# Side-chain changes in a nanobody designed against a Nocardioides DUF1905 protein

The starting design is a 118-residue nanobody modelled against a DUF1905 domain-containing protein from Nocardioides, possibly just one domain of it.

Target: MESAAAGGEPDGGGTWEFEAEPWPYETGSWVFVTLPEDVDEEVRLLSGPRRGFGSVRVEVSCGSSTWSTSVFPSADGFVLPLKAAVRRAELLEVGSPARFTLRLL

Starting nanobody: EVQLVESGGGLVQPGGSLRLSCTASGMIDRILAMGWYRQAPGNQRELAATIFLKLGSKYADSVKGRFTISRDKNTVYLQMNSLKPEDTAVYYCHLMRESDDTDFADYWGQGTQVTVSS

Predicted complex (target, then binder):
Amino acid sequence: MESAAAGGEPDGGGTWEFEAEPWPYETGSWVFVTLPEDVDEEVRLLSGPRRGFGSVRVEVSCGSSTWSTSVFPSADGFVLPLKAAVRRAELLEVGSPARFTLRLL
Amino acid sequence: EVQLVESGGGLVQPGGSLRLSCTASGMIDRILAMGWYRQAPGNQRELAATIFLKLGSKYADSVKGRFTISRDKNTVYLQMNSLKPEDTAVYYCHLMRESDDTDFADYWGQGTQVTVSS
């Protein structure tokens, strides 16, 4: 039996699945999801070195799309920006929950 | 492809004020965050203040209550009040922009010197 590990092994890294509802910033120039509280807490505990603005590098999967991005701290927890190309490919709509897999890089 | 131009540094007495500005040019769409880092001689570059759209800002503990960051499109400002000798450093403008095929790209200015001395 063959096991494949996801990418490189970050120190303290992890992988989570969660459901979240996309929301628009202002008139929709940016669209985000907010990490659920339990995922947010674990990302804070397990993340490695922070980048600018306290951000954490992640790989995200949704449907058939996988991309690299960062999550950013906000008053309500980490927020994940959703690229326009991914929103079109996966039919992600404001107000319609979708399922994400997030992995620390 | 993105250039950052800082201004506003200089020499000021303790207790004084300075206002830094930084304007991005080139590929300035999709700027998610802008801010300021600083580096004193012999130290590592450290965060001073950042602003993430209008969703939040973050300050180093050593500057909270004295520095105020603000942003107008592709220009970020740092209002520095009640300056102390410990604030003496080169201040670097920092910008994070969404990239099409990778994580966010980081861009840095060349730095502007702030010296707080009597």

The binder's CDR1 and CDR2 lie across a strand surface bearing target Tyr25, Trp30, Phe32 and Phe72. Its CDR3 reaches target Ser70, Lys83, Arg51 and Arg57, and all three CDRs meet target Phe53 on a nearby loop.

Every structure and outcome here is a computer prediction, with no lab measurement behind it. Numbering is sequential along each chain, with no antibody scheme. Each design is built on and compared with the baseline, the best design so far. Residues belong to the binder unless marked as the target's.

## Design 1: M34L/L55E

Met34 grazes target Phe53, while Leu55 rests against target Trp23, Tyr25 and Phe32. M34L/L55E seems to diminish predicted affinity, and the baseline stays. The variant has no reliable pose. A carboxylate among aromatic rings may be costly, though M34L could also contribute.

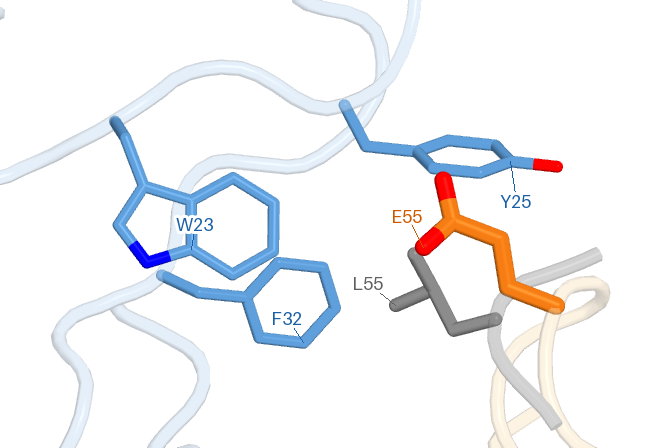
L55E near target Trp23, Tyr25 and Phe32, with the variant laid onto the earlier pose (old side chain gray, new orange, target blue). Only one of the repeated predictions is pictured each time, with dashes for its possible hydrogen bonds; some don't hold up in repeat predictions, and the text doesn't count them.

## Design 2: R30Y/T50V

Arg30 lies on target Trp30 and hydrogen-bonds to the backbone of target Ser29. Thr50 touches target Phe53. For this binder, R30Y/T50V is predicted to hinder binding, so it is dropped. The placement becomes uncertain. Tyrosine may not reproduce arginine's hydrogen bond, and valine lacks threonine's hydroxyl.

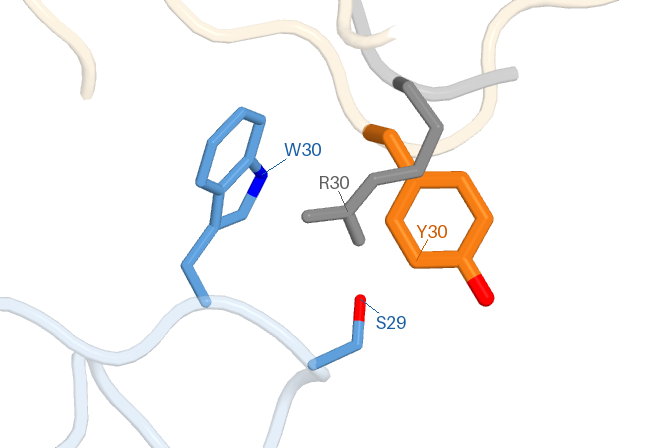
R30Y beside target Ser29 and Trp30.

## Design 3: T102S

Thr102 hydrogen-bonds through its backbone to target Lys83. T102S leaves predicted binding about flat against the baseline, which stands. Ser102 touches and bonds to the same lysine, while Asp103 loses some contact with target Thr69 and Ser70, and Asp106 loses its salt bridge to target Arg51. Threonine's methyl appears dispensable.

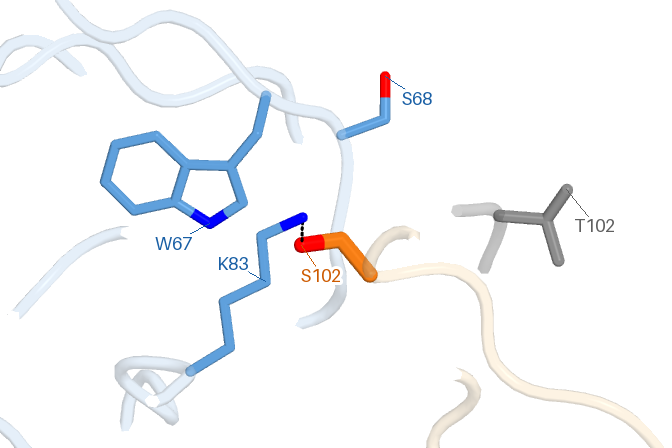
T102S near target Trp67, Ser68 and Lys83, with the old binder laid onto the new pose.

## Design 4: A33V/G35I

Ala33 sits against target Phe53, which Gly35 only brushes. A33V/G35I seems to cut modelled affinity sharply and is discarded. No convincing pose emerges. Both replacements add branched bulk, possibly in space that the target's ring needs.

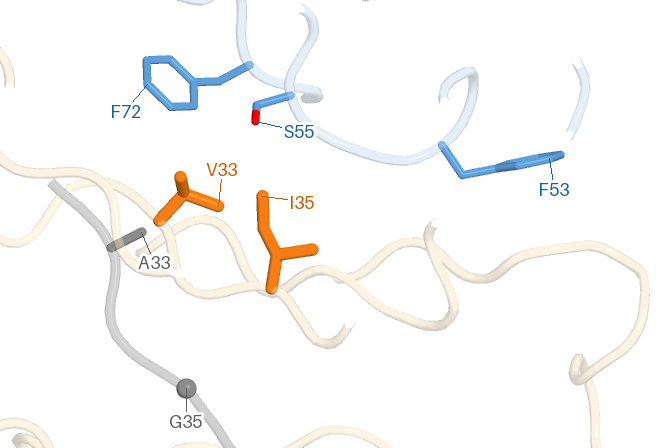
A33V/G35I with target Phe53, Ser55 and Phe72.

## Design 5: L53Y/D103E

Leu53 nestles among target Tyr25, Trp30 and Phe32. Asp103 forms salt bridges with target Arg51 and Arg57, touches target Thr69 and hydrogen-bonds to target Ser70. The pair is predicted to hinder binding badly and is not kept. The complex is too uncertain to read. Tyrosine could crowd the aromatic cluster, or the longer glutamate could misplace its charge.

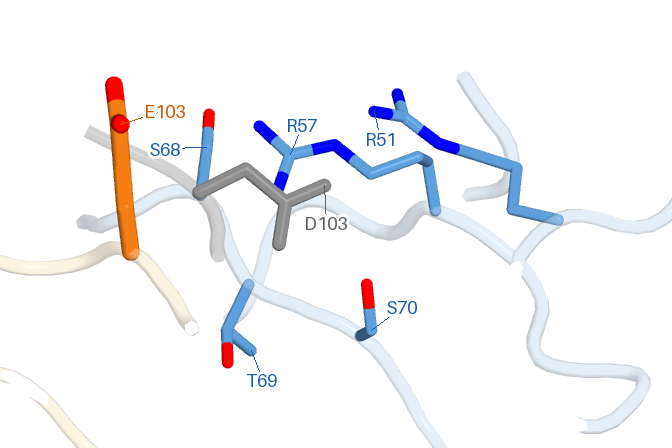
D103E among target Arg51, Arg57, Ser68, Thr69 and Ser70.

## Design 6: I31W/L32F

Ile31 skims target Trp30, and Leu32 contacts target Trp30 and Phe72. With I31W/L32F, computed binding is far below the baseline, which is retained. There is no dependable pose. The new rings may simply be too large for this part of CDR1.

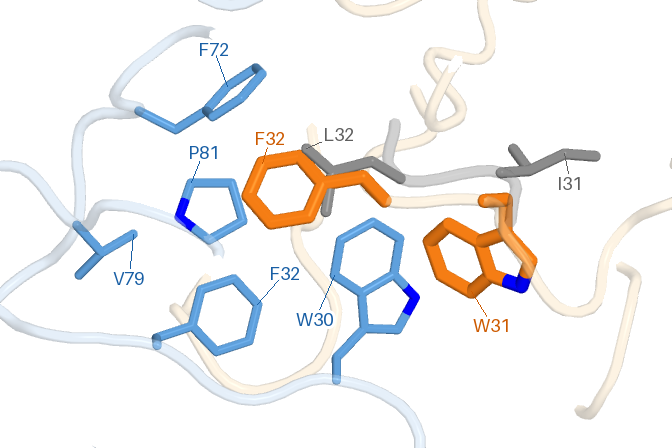
I31W/L32F near target Trp30, Phe32, Phe72, Val79 and Pro81.

## Design 7: G56Y

Gly56 in CDR2 has no lasting contact with the target. G56Y seems to enhance predicted affinity greatly and becomes the baseline.

Tyr56 lies against target Ser74 and hydrogen-bonds to the backbone of target Pro73. Framework residues Tyr37 and Leu47 now meet target Phe53, although Lys54 stops leaning on target Tyr25 and Leu55 leaves target Phe32. This change is made alone, so it earns the credit. The ring probably covers unused surface while adding a polar anchor.

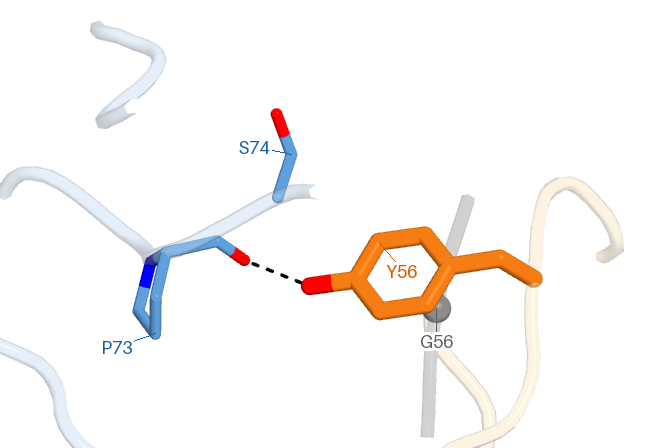
G56Y beside target Pro73 and Ser74.

## Design 8: D103S/F104Y

Asp103 still bridges target Arg51 and Arg57 and contacts target Thr69 and Ser70. Phe104 sits against target Trp30, Phe72 and Pro81, with a backbone bond to target Arg51. For this binder, D103S/F104Y hinders predicted binding and is left behind.

Ser103 makes no stable contact. Tyr104 bonds to target Thr69 and touches target Ser70 and Phe72, giving up target Trp30 and Pro81. Tyr37 and Leu47 also lose target Phe53. The added hydroxyl may draw the ring out of its hydrophobic site, though the serine could share the blame.

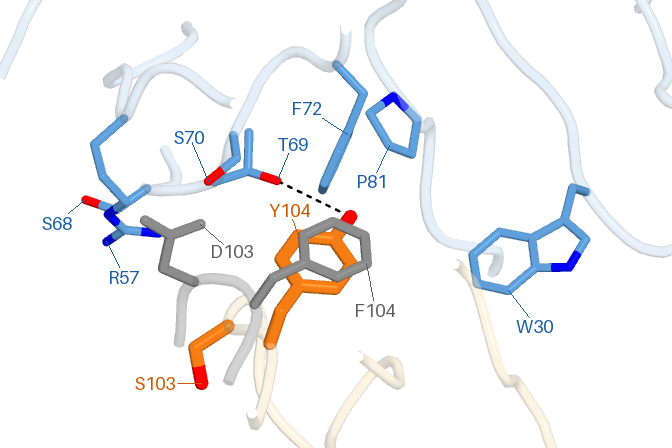
D103S/F104Y with target Trp30, Arg57, Ser68, Thr69, Ser70, Phe72 and Pro81.

## Design 9: L32I/T102G

Leu32 now touches target Trp30, Phe32 and Phe72, and Thr102 keeps its backbone bond to target Lys83. L32I/T102G puts expected binding above the baseline, and both changes carry forward.

Ile32 keeps the same partners. The Gly102 backbone bonds to target Thr69 instead, while Asp103 loses some contact with target Thr69 and Ser70. Glycine may let CDR3 settle differently, or isoleucine may fit more snugly; the effects cannot be separated.

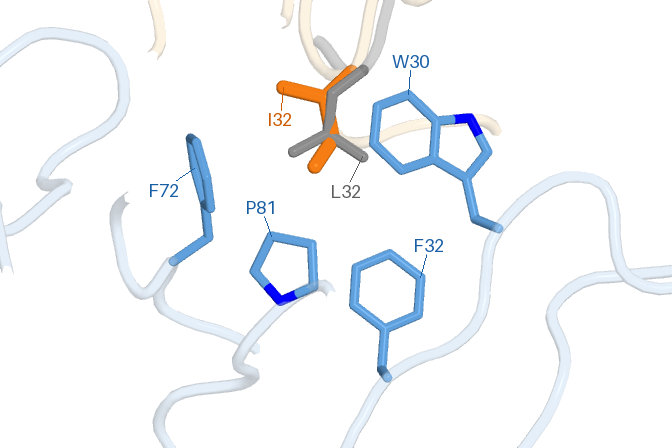
L32I among target Trp30, Phe32, Phe72 and Pro81.

## Design 10: D101S/D103T

Asp101 bonds through its backbone to target Lys83, and Asp103 has a salt bridge with target Arg57. D101S/D103T seems to enhance modelled affinity, giving a new baseline.

Ser101 preserves the backbone bond. Thr103 trades the salt bridge for contact with target Ser68, including a backbone-to-backbone hydrogen bond. Threonine favors extended conformations, which could help it pair with the target strand and may explain why serine did not do so earlier. That design differed at other positions too, however.

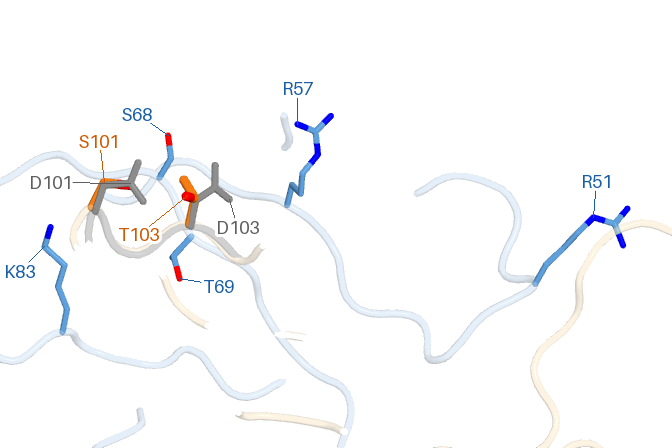
D101S/D103T near target Arg51, Arg57, Ser68, Thr69 and Lys83.

## Design 11: K54M/M96N

The Lys54 backbone bonds to target Tyr25, and Met96 rests on target Phe72. Here K54M/M96N is expected to hinder binding and is not adopted. Met54 keeps the bond, but Asn96 hardly reaches the ring. Tyr56 also loses a contact with target Phe53, and Thr103 its backbone bond to target Ser68. A short polar amide is probably a poor substitute for methionine here.

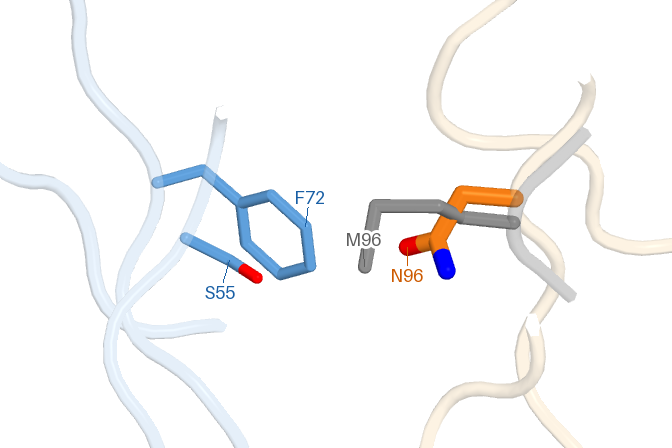
M96N near target Ser55 and Phe72.

## Design 12: F52Y/L55F

Phe52 is surrounded by target Phe32, Phe53, Phe72 and Val79, while Leu55 touches target Tyr25. With F52Y/L55F, predicted binding falls well below the baseline, which stays.

Tyr52 leaves those packing contacts, touching target Pro73 and bonding to the backbone of target Phe53. Phe55 finds no consistent partner. Glu98 gains a bond to target Trp30, but Arg30 loses its bond to target Ser29. The hydrophobic pocket may not accommodate a hydroxyl.

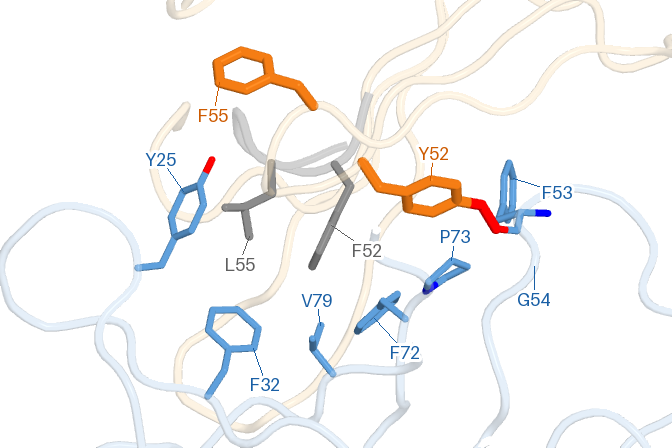
F52Y/L55F with target Tyr25, Phe32, Phe53, Gly54, Phe72, Pro73 and Val79.

## Design 13: R30G/M96F

Arg30 engages target Ser29 and Trp30, and Met96 meets target Phe72. R30G/M96F seems to diminish computed affinity severely and is set aside. The binder cannot be placed with confidence. Glycine removes the arginine side chain altogether, and a rigid ring may not fit where flexible methionine does.

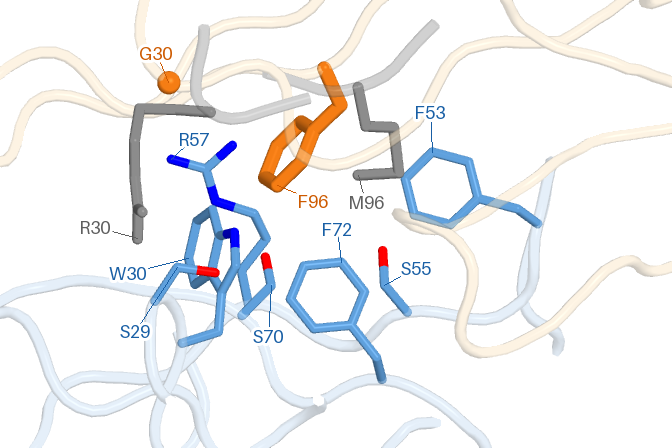
R30G/M96F near target Ser29, Trp30, Phe53, Ser55, Arg57, Ser70 and Phe72.

## Design 14: F52H/G102P

Phe52 fills its hydrophobic pocket, and the Gly102 backbone bonds to target Thr69. For this binder, F52H/G102P is predicted to hinder binding greatly, so neither change stays.

His52 retains only target Phe53. Pro102 makes no lasting contact, and Ser101 and Thr103 lose their backbone bonds despite some gains elsewhere. Histidine is likely too small and polar for the pocket, while proline, rigid and lacking a backbone NH, may disrupt CDR3.

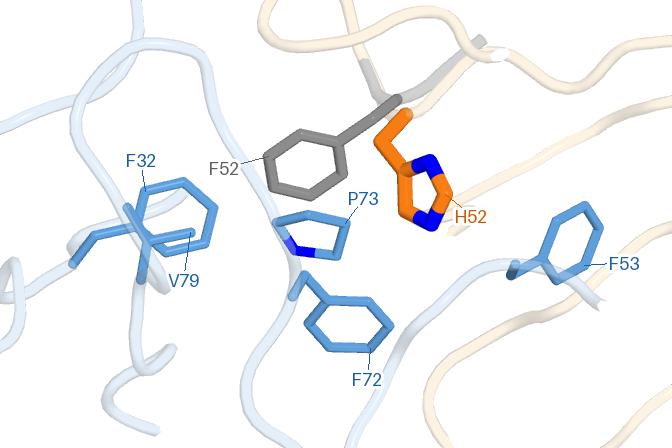
F52H with target Phe32, Phe53, Phe72, Pro73 and Val79.

## Design 15: I31F/L55P

Ile31 is just within reach of target Trp30, and Leu55 lies on target Tyr25. I31F/L55P sends modelled binding far below the baseline and is dropped. No trustworthy pose results. Proline could distort CDR2, and a ring at position 31 could crowd CDR1.

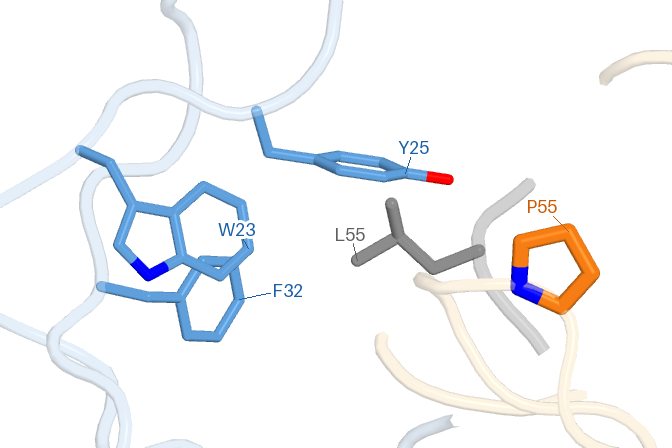
L55P near target Trp23, Tyr25 and Phe32.

## Design 16: I32L/F52S

Ile32 and Phe52 both contact target Phe32 and Phe72 at the center of the interface. I32L/F52S seems to weaken predicted affinity drastically, and the baseline holds. The pose is unresolved. Earlier baselines tolerate Leu32, so suspicion falls on serine, which would leave the pocket largely empty.

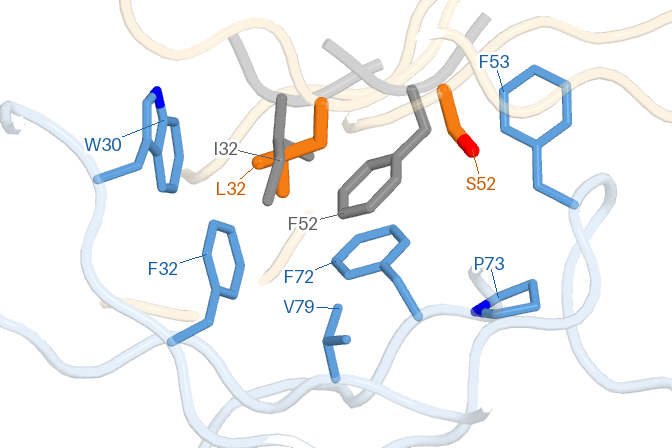
I32L/F52S among target Trp30, Phe32, Phe53, Phe72, Pro73 and Val79.

## Design 17: R30L/Y56S

Arg30 holds target Ser29 and Trp30, while Tyr56 now spans target Phe53, Pro73, Ser74 and Ala75. The pair is expected to hinder binding considerably and is rejected. Leu30 only grazes target Trp30, and Ser56 scarcely reaches target Pro73 and Ser74. Tyr37 also loses a bond to the backbone of target Phe53. Both replacements appear too short to do the original jobs.

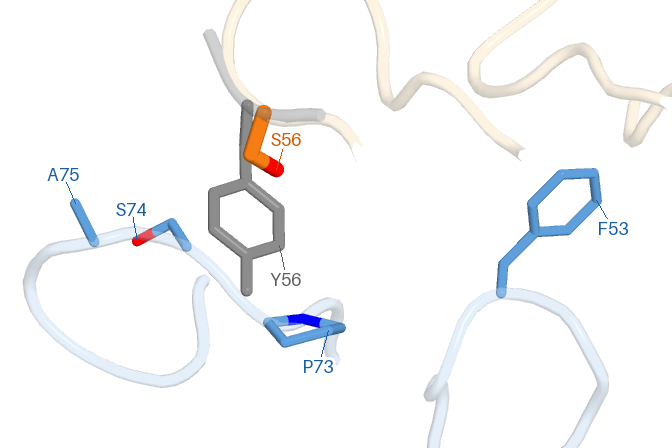
Y56S beside target Phe53, Pro73, Ser74 and Ala75.

## Design 18: I31M/K54F

Ile31 has marginal contact with target Trp30, and Lys54 bonds through its backbone to target Tyr25. With I31M/K54F, predicted binding is far down on the baseline, which remains. No clear pose forms. Neither old side chain does much at the interface, so the contacts do not explain this result.

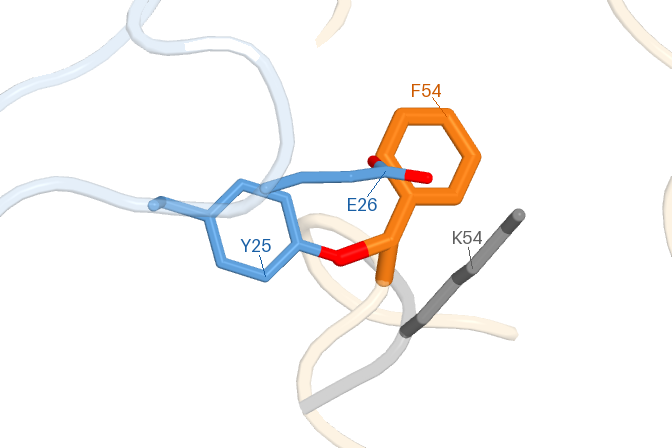
K54F near target Tyr25 and Glu26.

## Design 19: Y56V/F104L

Tyr56 covers target Phe53 and the stretch from target Pro73 to Ala75. Phe104 meets target Trp30, Phe72 and Pro81. Y56V/F104L seems to diminish modelled affinity steeply and is not kept. The placement is again unreliable. Smaller aliphatic side chains probably cannot cover what these rings do.

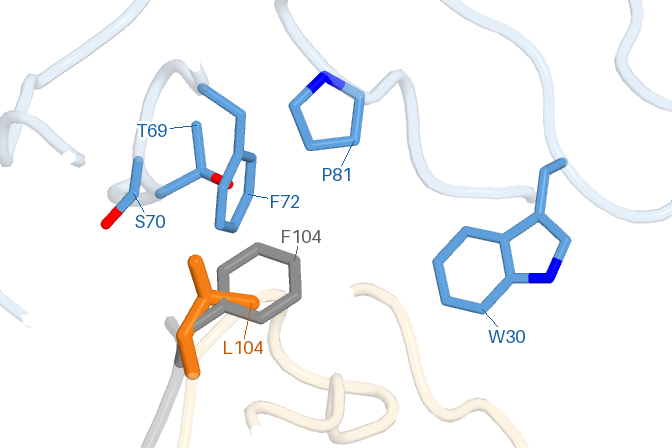
F104L with target Trp30, Thr69, Ser70, Phe72 and Pro81.

## The final design

The best overall is design 10, carrying L32I/G56Y/D101S/T102G/D103T. Its interface is confidently modelled, and its predicted binding is far better than that of the start.

Final nanobody: EVQLVESGGGLVQPGGSLRLSCTASGMIDRIIAMGWYRQAPGNQRELAATIFLKLYSKYADSVKGRFTISRDKNTVYLQMNSLKPEDTAVYYCHLMRESDSGTFADYWGQGTQVTVSS

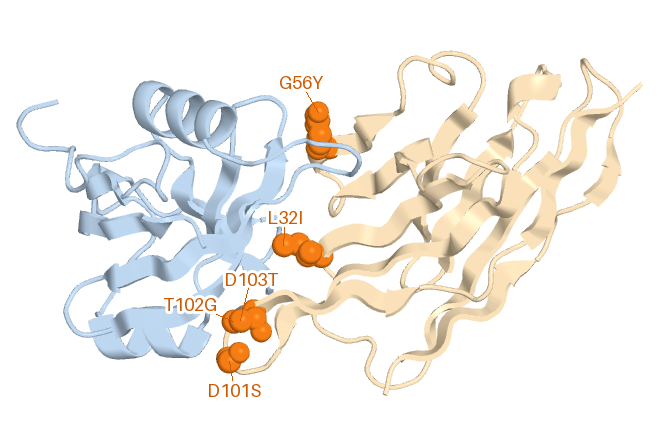
The final complex, with the target pale blue, the binder pale orange and side chains that differ from the start as orange spheres.

## What this target wants from a binder

The predictions favor a closely fitted hydrophobic center against target Tyr25, Trp30, Phe32 and Phe72. Phe52 and Phe104 supply plain aromatic rings, while Ile32, Leu53, Leu55 and Met96 fill in around them. At the edge, Arg30 offers reach and a hydrogen bond to target Ser29.

The clearest preference is for tyrosine at position 56, covering target Pro73 to Ala75 and reaching target Phe53. The target's Gly52–Phe53 loop is also held by Tyr37, Leu47, Thr50 and Lys58.

In CDR3, the models favor the small, neutral Ser101, Gly102 and Thr103, whose backbones bond to target Lys83, Thr69 and Ser68, respectively. The starting salt bridges appear dispensable.

The predictions argue against polar replacements at 52, 96 and 104, smaller residues at 30 and 56, added bulk at 31 to 33 and 35, and proline at 55 or 102. These warnings all come from paired changes, so the blame on any one position remains an inference.